# Designing a minibinder against a TfoX/Sxy family protein

The target was a TfoX/Sxy family protein from Hyphomicrobiales, possibly a single domain of it.

Target sequence: MIDADHIIDLFASFGRVSVRRMFGGAGIYRDGTMFALVAGETIYLKAGEGNAAAFDAEGLEPFSYTARNGKRAVMSYRRMPDRLYDDPEELARWAAQAFAQARGAPRRTKRAAPALRTARRRRLTAR

Starting binder: SEEEEEIEISDEEMFDLFERVEEKGFDDAKDFIKAGYLSELTQDEKILLAMFMAQTLEELEALEQ

This is the structural model for those sequences.
């Protein structure tokens, strides 16, 4: 797994980030918002409608799992382009877009009820 | 398209699972699994755990045995 200090240095052009271990991977946060994650040796950036086209243009895969029975699970994160490791200014722009997408996503609140979370996970349109 | 099924796992589902693992007192998913808690997870939660560990569901199940 990529070292936390290395990640902090990598994203320095974007801003001060923090790293929290998650199941042998990591979450990457700015201002309390997770905008990226690490699984294995790969960094994935939060992706939504506002930045998905940039990932599509470079053929960057989603963070996903495919089971033996063909069932596929995805999250709204996409592989960070390898070229950004050597381009701090462009990395900062991609990170800023990921951060903007992450801020627009619903987050767990202290008022969140289990029923609301259950309804959301079952794809109800009540929200 | 025909027999394949795709689901989206939300950030909120991910954070809920992280909290459950922390509430059991584990910092490492392997220890959580070896303690026998994998069977308490839903299929989607098991998949999420496998994704972050960069392993397959079969590999996770093998850790429990």
């Amino acid at each position: 797994m990529i070292d936390a200090d290395h990640i902090i240095d990598l994203f320095a052009s974007f801003g001060r980030v923090s790293v929290r271990r998650m199941f042998g991977g990591a979450g990457i946060y700015r201002d309390g918002t997770m905008f990226a994650l690490v699984a294995g040796e790969t960094i994935y950036l939060k992706a939504g409608e506002g930045n998905a086209a940039a990932f599509d243009a470079e053929g960057l895969e989603p963070f996903s799992y495919t089971a033996r029975n063909g069932k596929r699970a995805v999250m709204s994160y996409r592989r960070m382009p390898d070229r950004l490791y050597d381009d701090p200014e462009e990395l900062a722009r991609w990170a800023a877009q990921a951060f903007a997408q992450a801020r627009g996503a619903p987050r767990r609140t202290k008022r969140a009820a289990p029923a609301l979370r259950t309804a959301r996970r079952r794809r109800l349109t009540a929200r | 398209s025909e027999e394949e099924e795709e689901i989206e796992i939300s950030d909120e589902e991910m954070f809920d699972l992280f909290e459950r693992v922390e509430e059991k007192g584990f910092d490492d998913a392997k220890d959580f699994i070896k303690a026998g808690y994998l069977s308490e997870l839903t299929q989607d939660e098991k998949i999420l755990l496998a994704m972050f560990m960069a392993q397959t569901l079969e590999e996770l199940e093998a850790l429990e045995q």

Every structure and outcome here reflects a computed prediction of the interface rather than an experiment.

## Candidate 1

With the binder edits glutamate 4 to glycine, phenylalanine 18 to asparagine and alanine 54 to valine, stronger binding was predicted, and this candidate replaced the starting design as the incumbent. Asn18 kept the ring's contacts with target Met22 and Phe23, while Gly4 only grazed target Gly70. The larger Val54 reached target Ala39, a plausible hydrophobic gain, although no edit was tested alone.

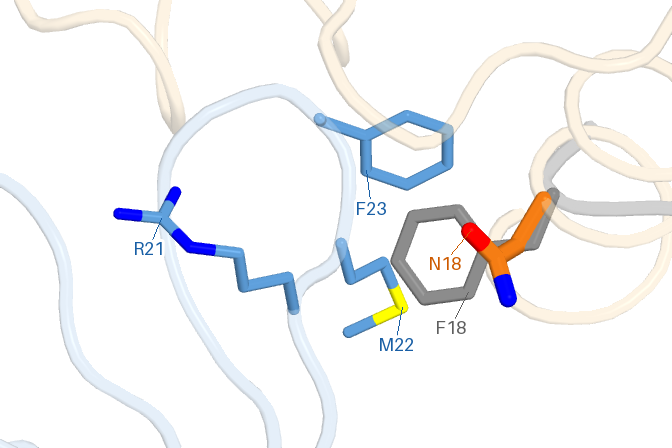
Phenylalanine 18 to asparagine near target Met22 and Phe23, with the old side chain gray, the new one orange and target residues blue. Only one of the repeated predictions is pictured each time, with dashes for its possible hydrogen bonds; the text goes by what most predictions agree on, which may be fewer bonds.

## Candidate 2

Glutamate 22 to arginine, leucine 49 to methionine and glutamate 58 to phenylalanine came out about level with the incumbent in prediction and were not kept. Met49 still lay against target Phe23. Arg22 brought a like charge near target Arg20, and Phe58 gave up the salt bridge to target Arg68, which suggests that this bridge was dispensable.

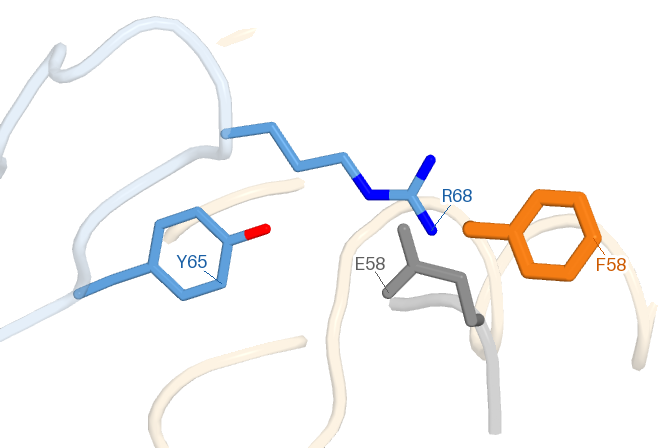
Glutamate 58 to phenylalanine, with target Tyr65 and Arg68.

## Candidate 3

For glutamate 6 to valine, isoleucine 7 to valine and methionine 51 to alanine, the predicted change in binding was a decrease, so the incumbent stayed. Val7 preserved the binder strand's backbone hydrogen bonds to target Arg72 and Val74 but lost target Ala73. Val6 could not form the salt bridge to Arg72, and Ala51 retained only target Phe63 from methionine's broad patch. Any of these losses could have mattered.

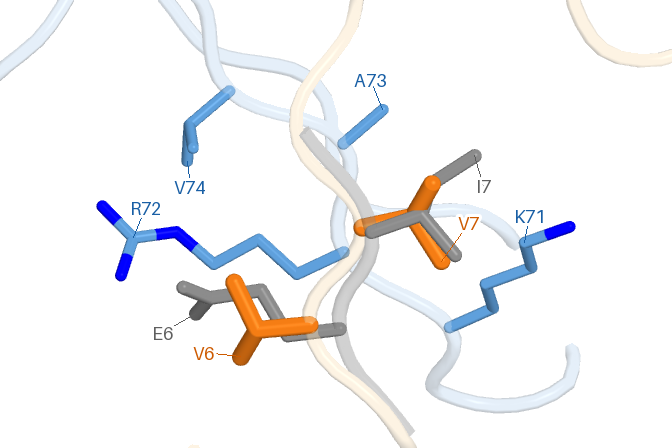
Isoleucine 7 to valine and glutamate 6 to valine, with target Lys71 through Val74.

## Candidate 4

Relative to the incumbent, glutamate 8 to valine, isoleucine 47 to leucine and phenylalanine 52 to tryptophan strengthened the predicted association, and all were carried forward. Trp52 kept target Met22, Phe23, Leu37 and Phe63 and added Gly25, Ala26, Met34 and Met75. Leu47 reached beyond target Tyr65 to Lys71 and Ala73, while Val8 still touched target Val74. Fuller coverage of this largely hydrophobic surface probably helped.

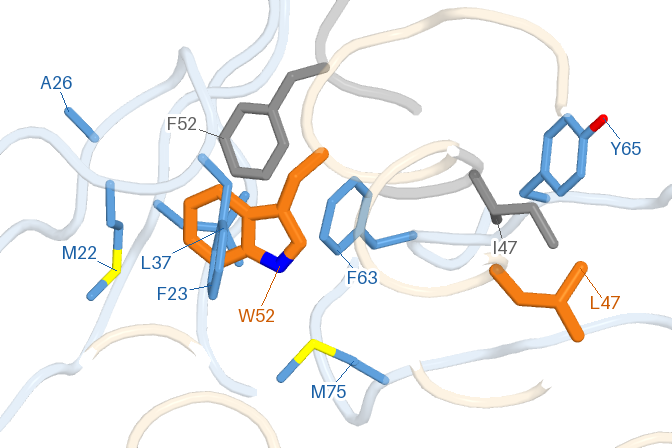
Phenylalanine 52 to tryptophan and isoleucine 47 to leucine, with target Met22, Phe23, Leu37, Phe63 and Tyr65.

## Candidate 5

Edited by alanine 29 to valine, leucine 47 to valine and alanine 50 to isoleucine, the binder was expected to bind far less strongly, and the incumbent stood. The shorter Val47 left target Lys71 and only skimmed Tyr65 and Ala73. Val29 and Ile50 kept their respective partners, target Phe23 and Tyr65, but their added bulk and branching may have fitted poorly in the helices.

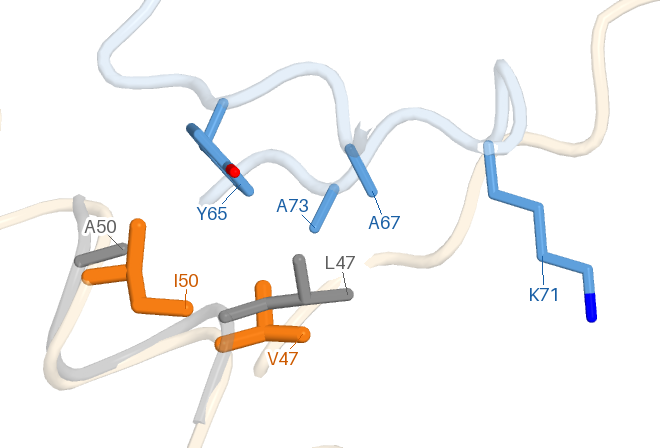
Leucine 47 to valine and alanine 50 to isoleucine, with target Tyr65, Lys71 and Ala73.

## Candidate 6

Serine 1 to glycine, isoleucine 7 to valine and threonine 56 to serine were computed to be roughly neutral and were set aside. Gly1 lost target Asn69, and Ser56 remained marginal at target Tyr65. Val7 lost target Lys71 but held Ala73 and its backbone hydrogen bonds, so a slightly smaller hydrophobic residue seemed acceptable there.

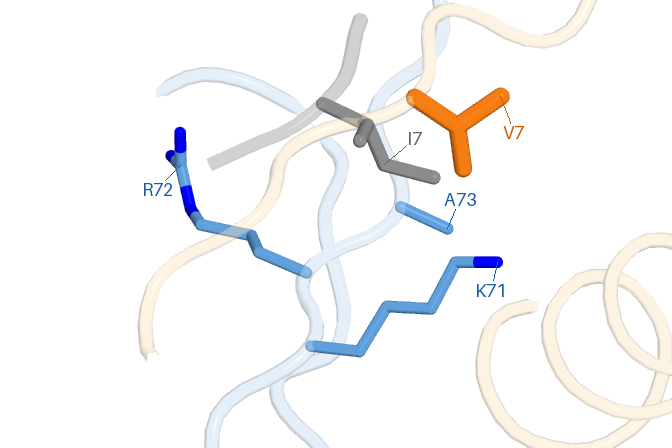
Isoleucine 7 to valine, with target Lys71, Arg72 and Ala73.

## Candidate 7

For glutamate 2 to asparagine, valine 21 to methionine, methionine 51 to alanine and glutamine 55 to isoleucine, predicted binding increased, giving a new incumbent. The longer Met21 settled against target Phe23, which valine had only brushed, and binder Asp27 gained contact with target Arg21 and a backbone hydrogen bond to Phe23. These gains may have outweighed Ala51 again retaining only target Phe63. Asn2 and Ile55 stayed peripheral.

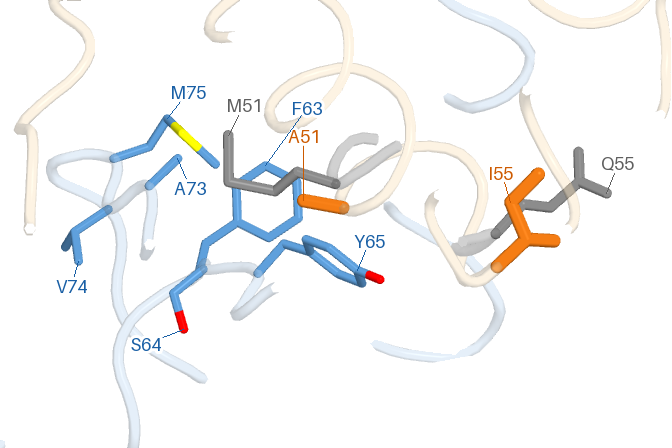
Methionine 51 to alanine and glutamine 55 to isoleucine, with target Phe63, Tyr65 and Met75.

## Candidate 8

Relative to the incumbent, glutamate 3 to proline, isoleucine 7 to valine and aspartate 16 to glutamate left the predicted association about the same and were not adopted. Positions 3 and 16 had little or no target contact, and Val7 kept all of isoleucine's partners. With Val7 and Ala51 both tolerated elsewhere, Val6 became the likeliest suspect in candidate 3.

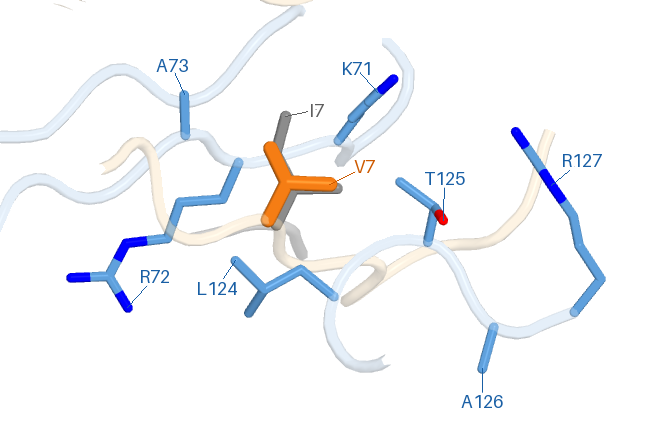
Isoleucine 7 to valine, with target Lys71, Arg72 and Ala73.

## Candidate 9

With aspartate 28 to glutamate, alanine 51 to proline and valine 54 to proline, weaker binding was predicted, and the incumbent remained. Glu28 preserved the salt bridge to target Arg21, whereas Pro54 lost target Ala39. Pro51 added contact with target Ser64 and Tyr65, but proline lacks a backbone amide hydrogen and may have strained the third helix.

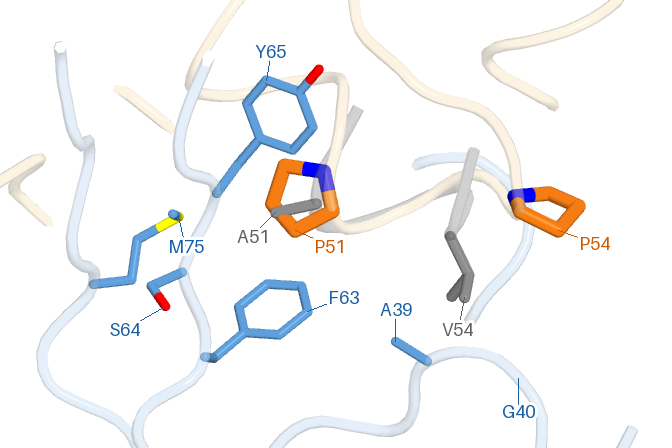
Alanine 51 to proline and valine 54 to proline, with target Ala39, Phe63, Ser64 and Tyr65.

## Candidate 10

Isoleucine 7 to glutamate, aspartate 11 to glutamate and methionine 14 to tryptophan fared far worse than the incumbent in prediction and were dropped. Glu7 kept its backbone bonds but lost the packing against target Lys71 and Ala73. Glu11 still paired with target Lys46. Trp14 spread onto target Gly25 through Gly27, while the pose shifted and binder Asp27 lost its backbone bonds to that loop, perhaps through crowding.

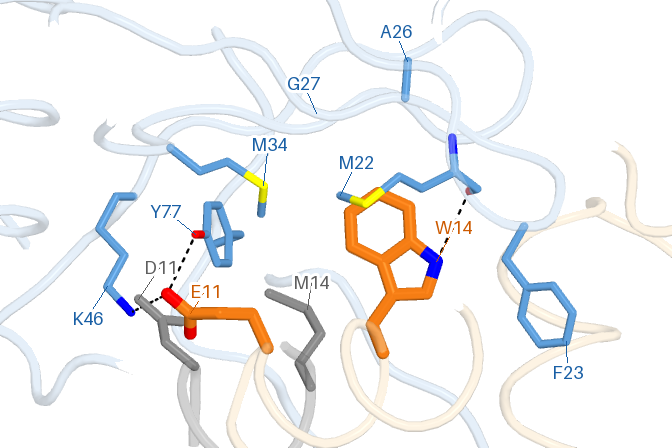
Methionine 14 to tryptophan and aspartate 11 to glutamate, with target Met22, Phe23, Gly27, Lys46 and Tyr77.

## Candidate 11

For phenylalanine 15 to glutamine, glutamate 19 to alanine and alanine 29 to glutamine, the predicted change was a large decrease, so none was retained. Polar Gln15 abandoned target Met22 and Met34, whose greasy side chains suit an aromatic ring. Gln29 made hydrogen bonds to the backbone of target Phe23 and Gly24, apparently without compensating. Position 19 had no stable contact either way.

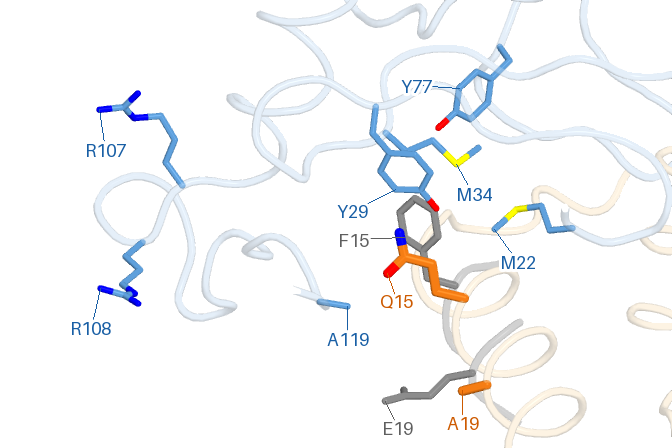
Phenylalanine 15 to glutamine and glutamate 19 to alanine, with target Met22, Met34 and Arg108.

## Candidate 12

Relative to the incumbent, valine 8 to isoleucine, leucine 47 to phenylalanine, leucine 48 to tyrosine and leucine 49 to valine greatly weakened the predicted association and were discarded. Ile8 stayed marginal, and Phe47 added target Ala67. However, Tyr48 only grazed target Met75 and Val49 lost target Phe23. Reshaping these adjacent leucines probably spoiled the helix's fit.

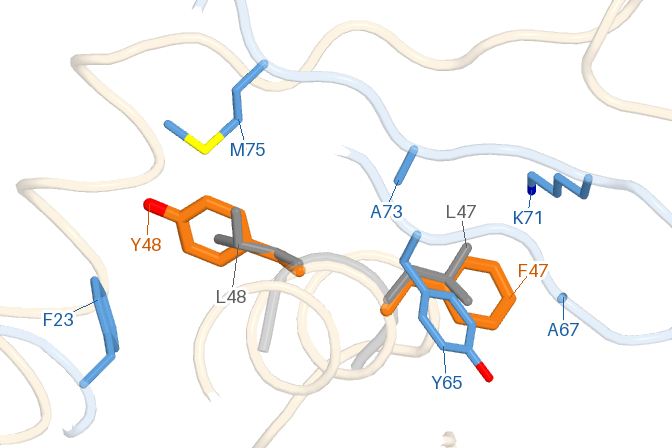
Leucine 47 to phenylalanine and leucine 48 to tyrosine, with target Phe23, Tyr65, Ala67 and Met75.

## Candidate 13

Edited by aspartate 11 to lysine, glutamate 12 to proline and glutamate 22 to aspartate, the binder was expected to bind much more weakly, and the incumbent held. Lys11 reversed the charge, losing the salt bridge to target Lys46 and the hydrogen bond to target Tyr77, and the pose shifted. Neither Pro12 nor Asp22 made stable target contact, though proline may also have disturbed the first helix.

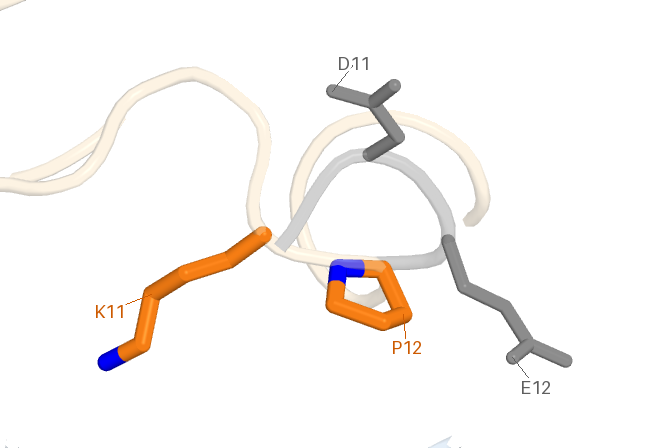
Aspartate 11 to lysine and glutamate 12 to proline, with the old binder laid onto the new pose and no target residue near enough to draw.

## Candidate 14

Glutamate 6 to asparagine, glutamate 12 to isoleucine, phenylalanine 15 to alanine and alanine 50 to phenylalanine fell far below the incumbent in prediction and were rejected. Asn6 lost the salt bridge to target Arg72, Ala15 lost target Met22, and bulky Phe50 only skimmed target Tyr65. Ile12 made no lasting contact. The pose shifted, possibly because several supports weakened together.

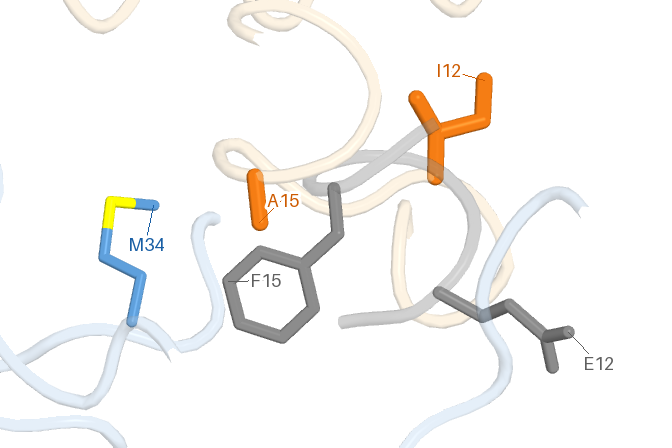
Phenylalanine 15 to alanine and glutamate 12 to isoleucine, with target Met34 and the old binder laid onto the new pose.

## Candidate 15

For glutamate 3 to arginine, glutamate 13 to serine, aspartate 16 to glutamate and leucine 47 to glutamine, predicted binding decreased sharply, leaving the incumbent in place. Only position 47 had held firm target contacts. Gln47 traded target Lys71 and Ala73 for a hydrogen bond to the Thr66 backbone, and binder Glu6 lost its salt bridge. A polar amide probably suited this site poorly.

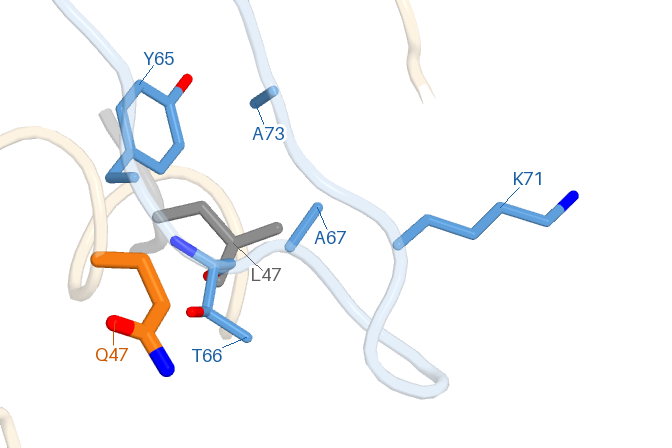
Leucine 47 to glutamine, with target Tyr65, Thr66, Lys71 and Ala73.

## Candidate 16

Relative to the incumbent, glutamate 19 to aspartate, aspartate 28 to arginine and leucine 48 to methionine scarcely altered the predicted association and were not kept. Asp19 stayed clear of the target. Arg28 lost the salt bridge to target Arg21, while flexible Met48 kept target Met75 and added Phe23. Either both changes were minor or they offset each other.

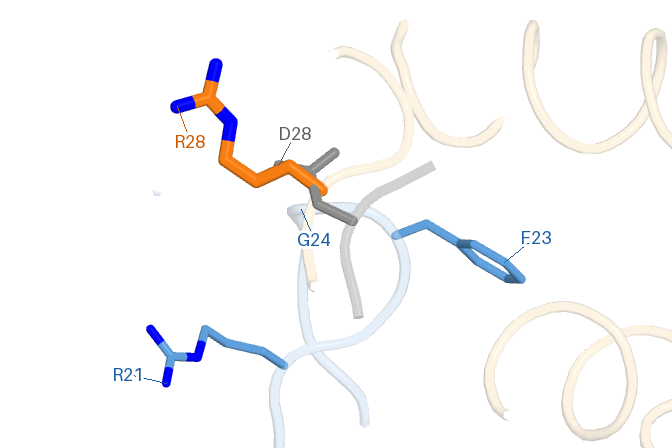
Aspartate 28 to arginine, with target Arg21, Phe23 and Gly24.

## Candidate 17

With serine 10 to glutamate, phenylalanine 15 to tyrosine and aspartate 27 to arginine, weaker binding was predicted, and the incumbent was retained. Tyr15 preserved packing against target Met22 and Met34, and Glu10 only brushed target Met75. Arg27 lost both the salt bridge to target Arg21 and the backbone bonds to Phe23 and Gly24, making it the likeliest cause.

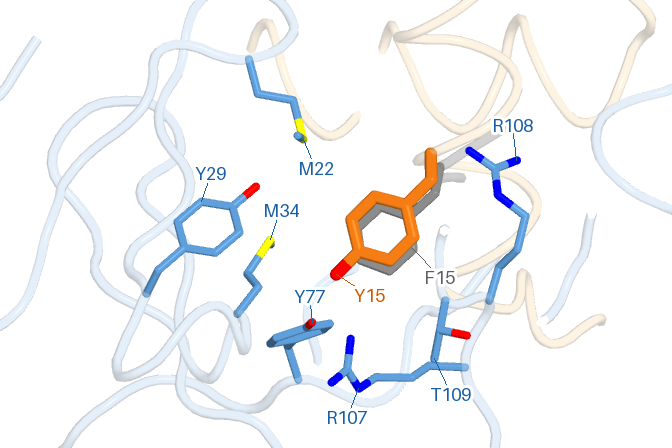
Phenylalanine 15 to tyrosine, with target Met22, Tyr29 and Met34.

## What the target favors

The best design was candidate 7, which accumulated the edits of candidates 1, 4 and 7. Its interface was confidently modelled, and its predicted binding was far better than the starting design's.

Final binder: SNEGEEIVISDEEMFDLNERMEEKGFDDAKDFIKAGYLSELTQDEKLLLAAWMVITLEELEALEQ

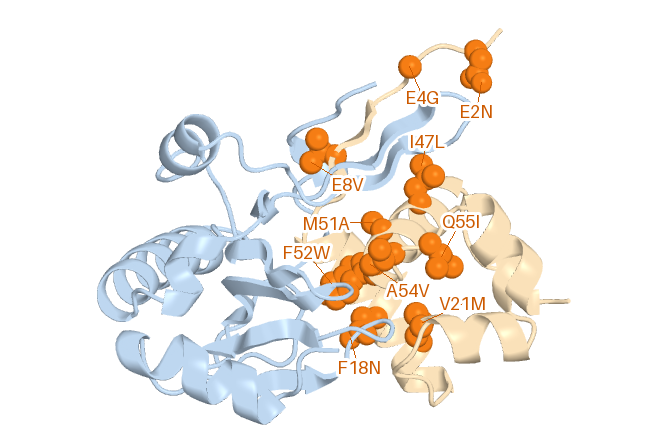
The final complex, with the target pale blue, the binder pale orange and side chains that differ from the start as orange spheres.

The predictions favored hydrophobic coverage of target Met22, Phe23 and their surroundings, with tryptophan at binder position 52, an aromatic ring at 15, methionine at 14 and 21, and leucine or methionine at 48 and 49. Against target Tyr65 they favored Leu47 and a small Ala50. The binder strand paired with the backbone of target Arg72 and Val74 and accepted isoleucine or valine at position 7.

They also favored acidic binder residues at 6, 11 and 27, facing target Arg72, Lys46 and Arg21 respectively, while the salt bridges from 28 and 58 appeared optional. Because edits came in groups, each preference remained an inference. The predictions argued against reversing the charge at 11 or 27, placing polar residues at 7, 15 or 47, enlarging 14, 29 or 50, and putting proline into the contacting helices.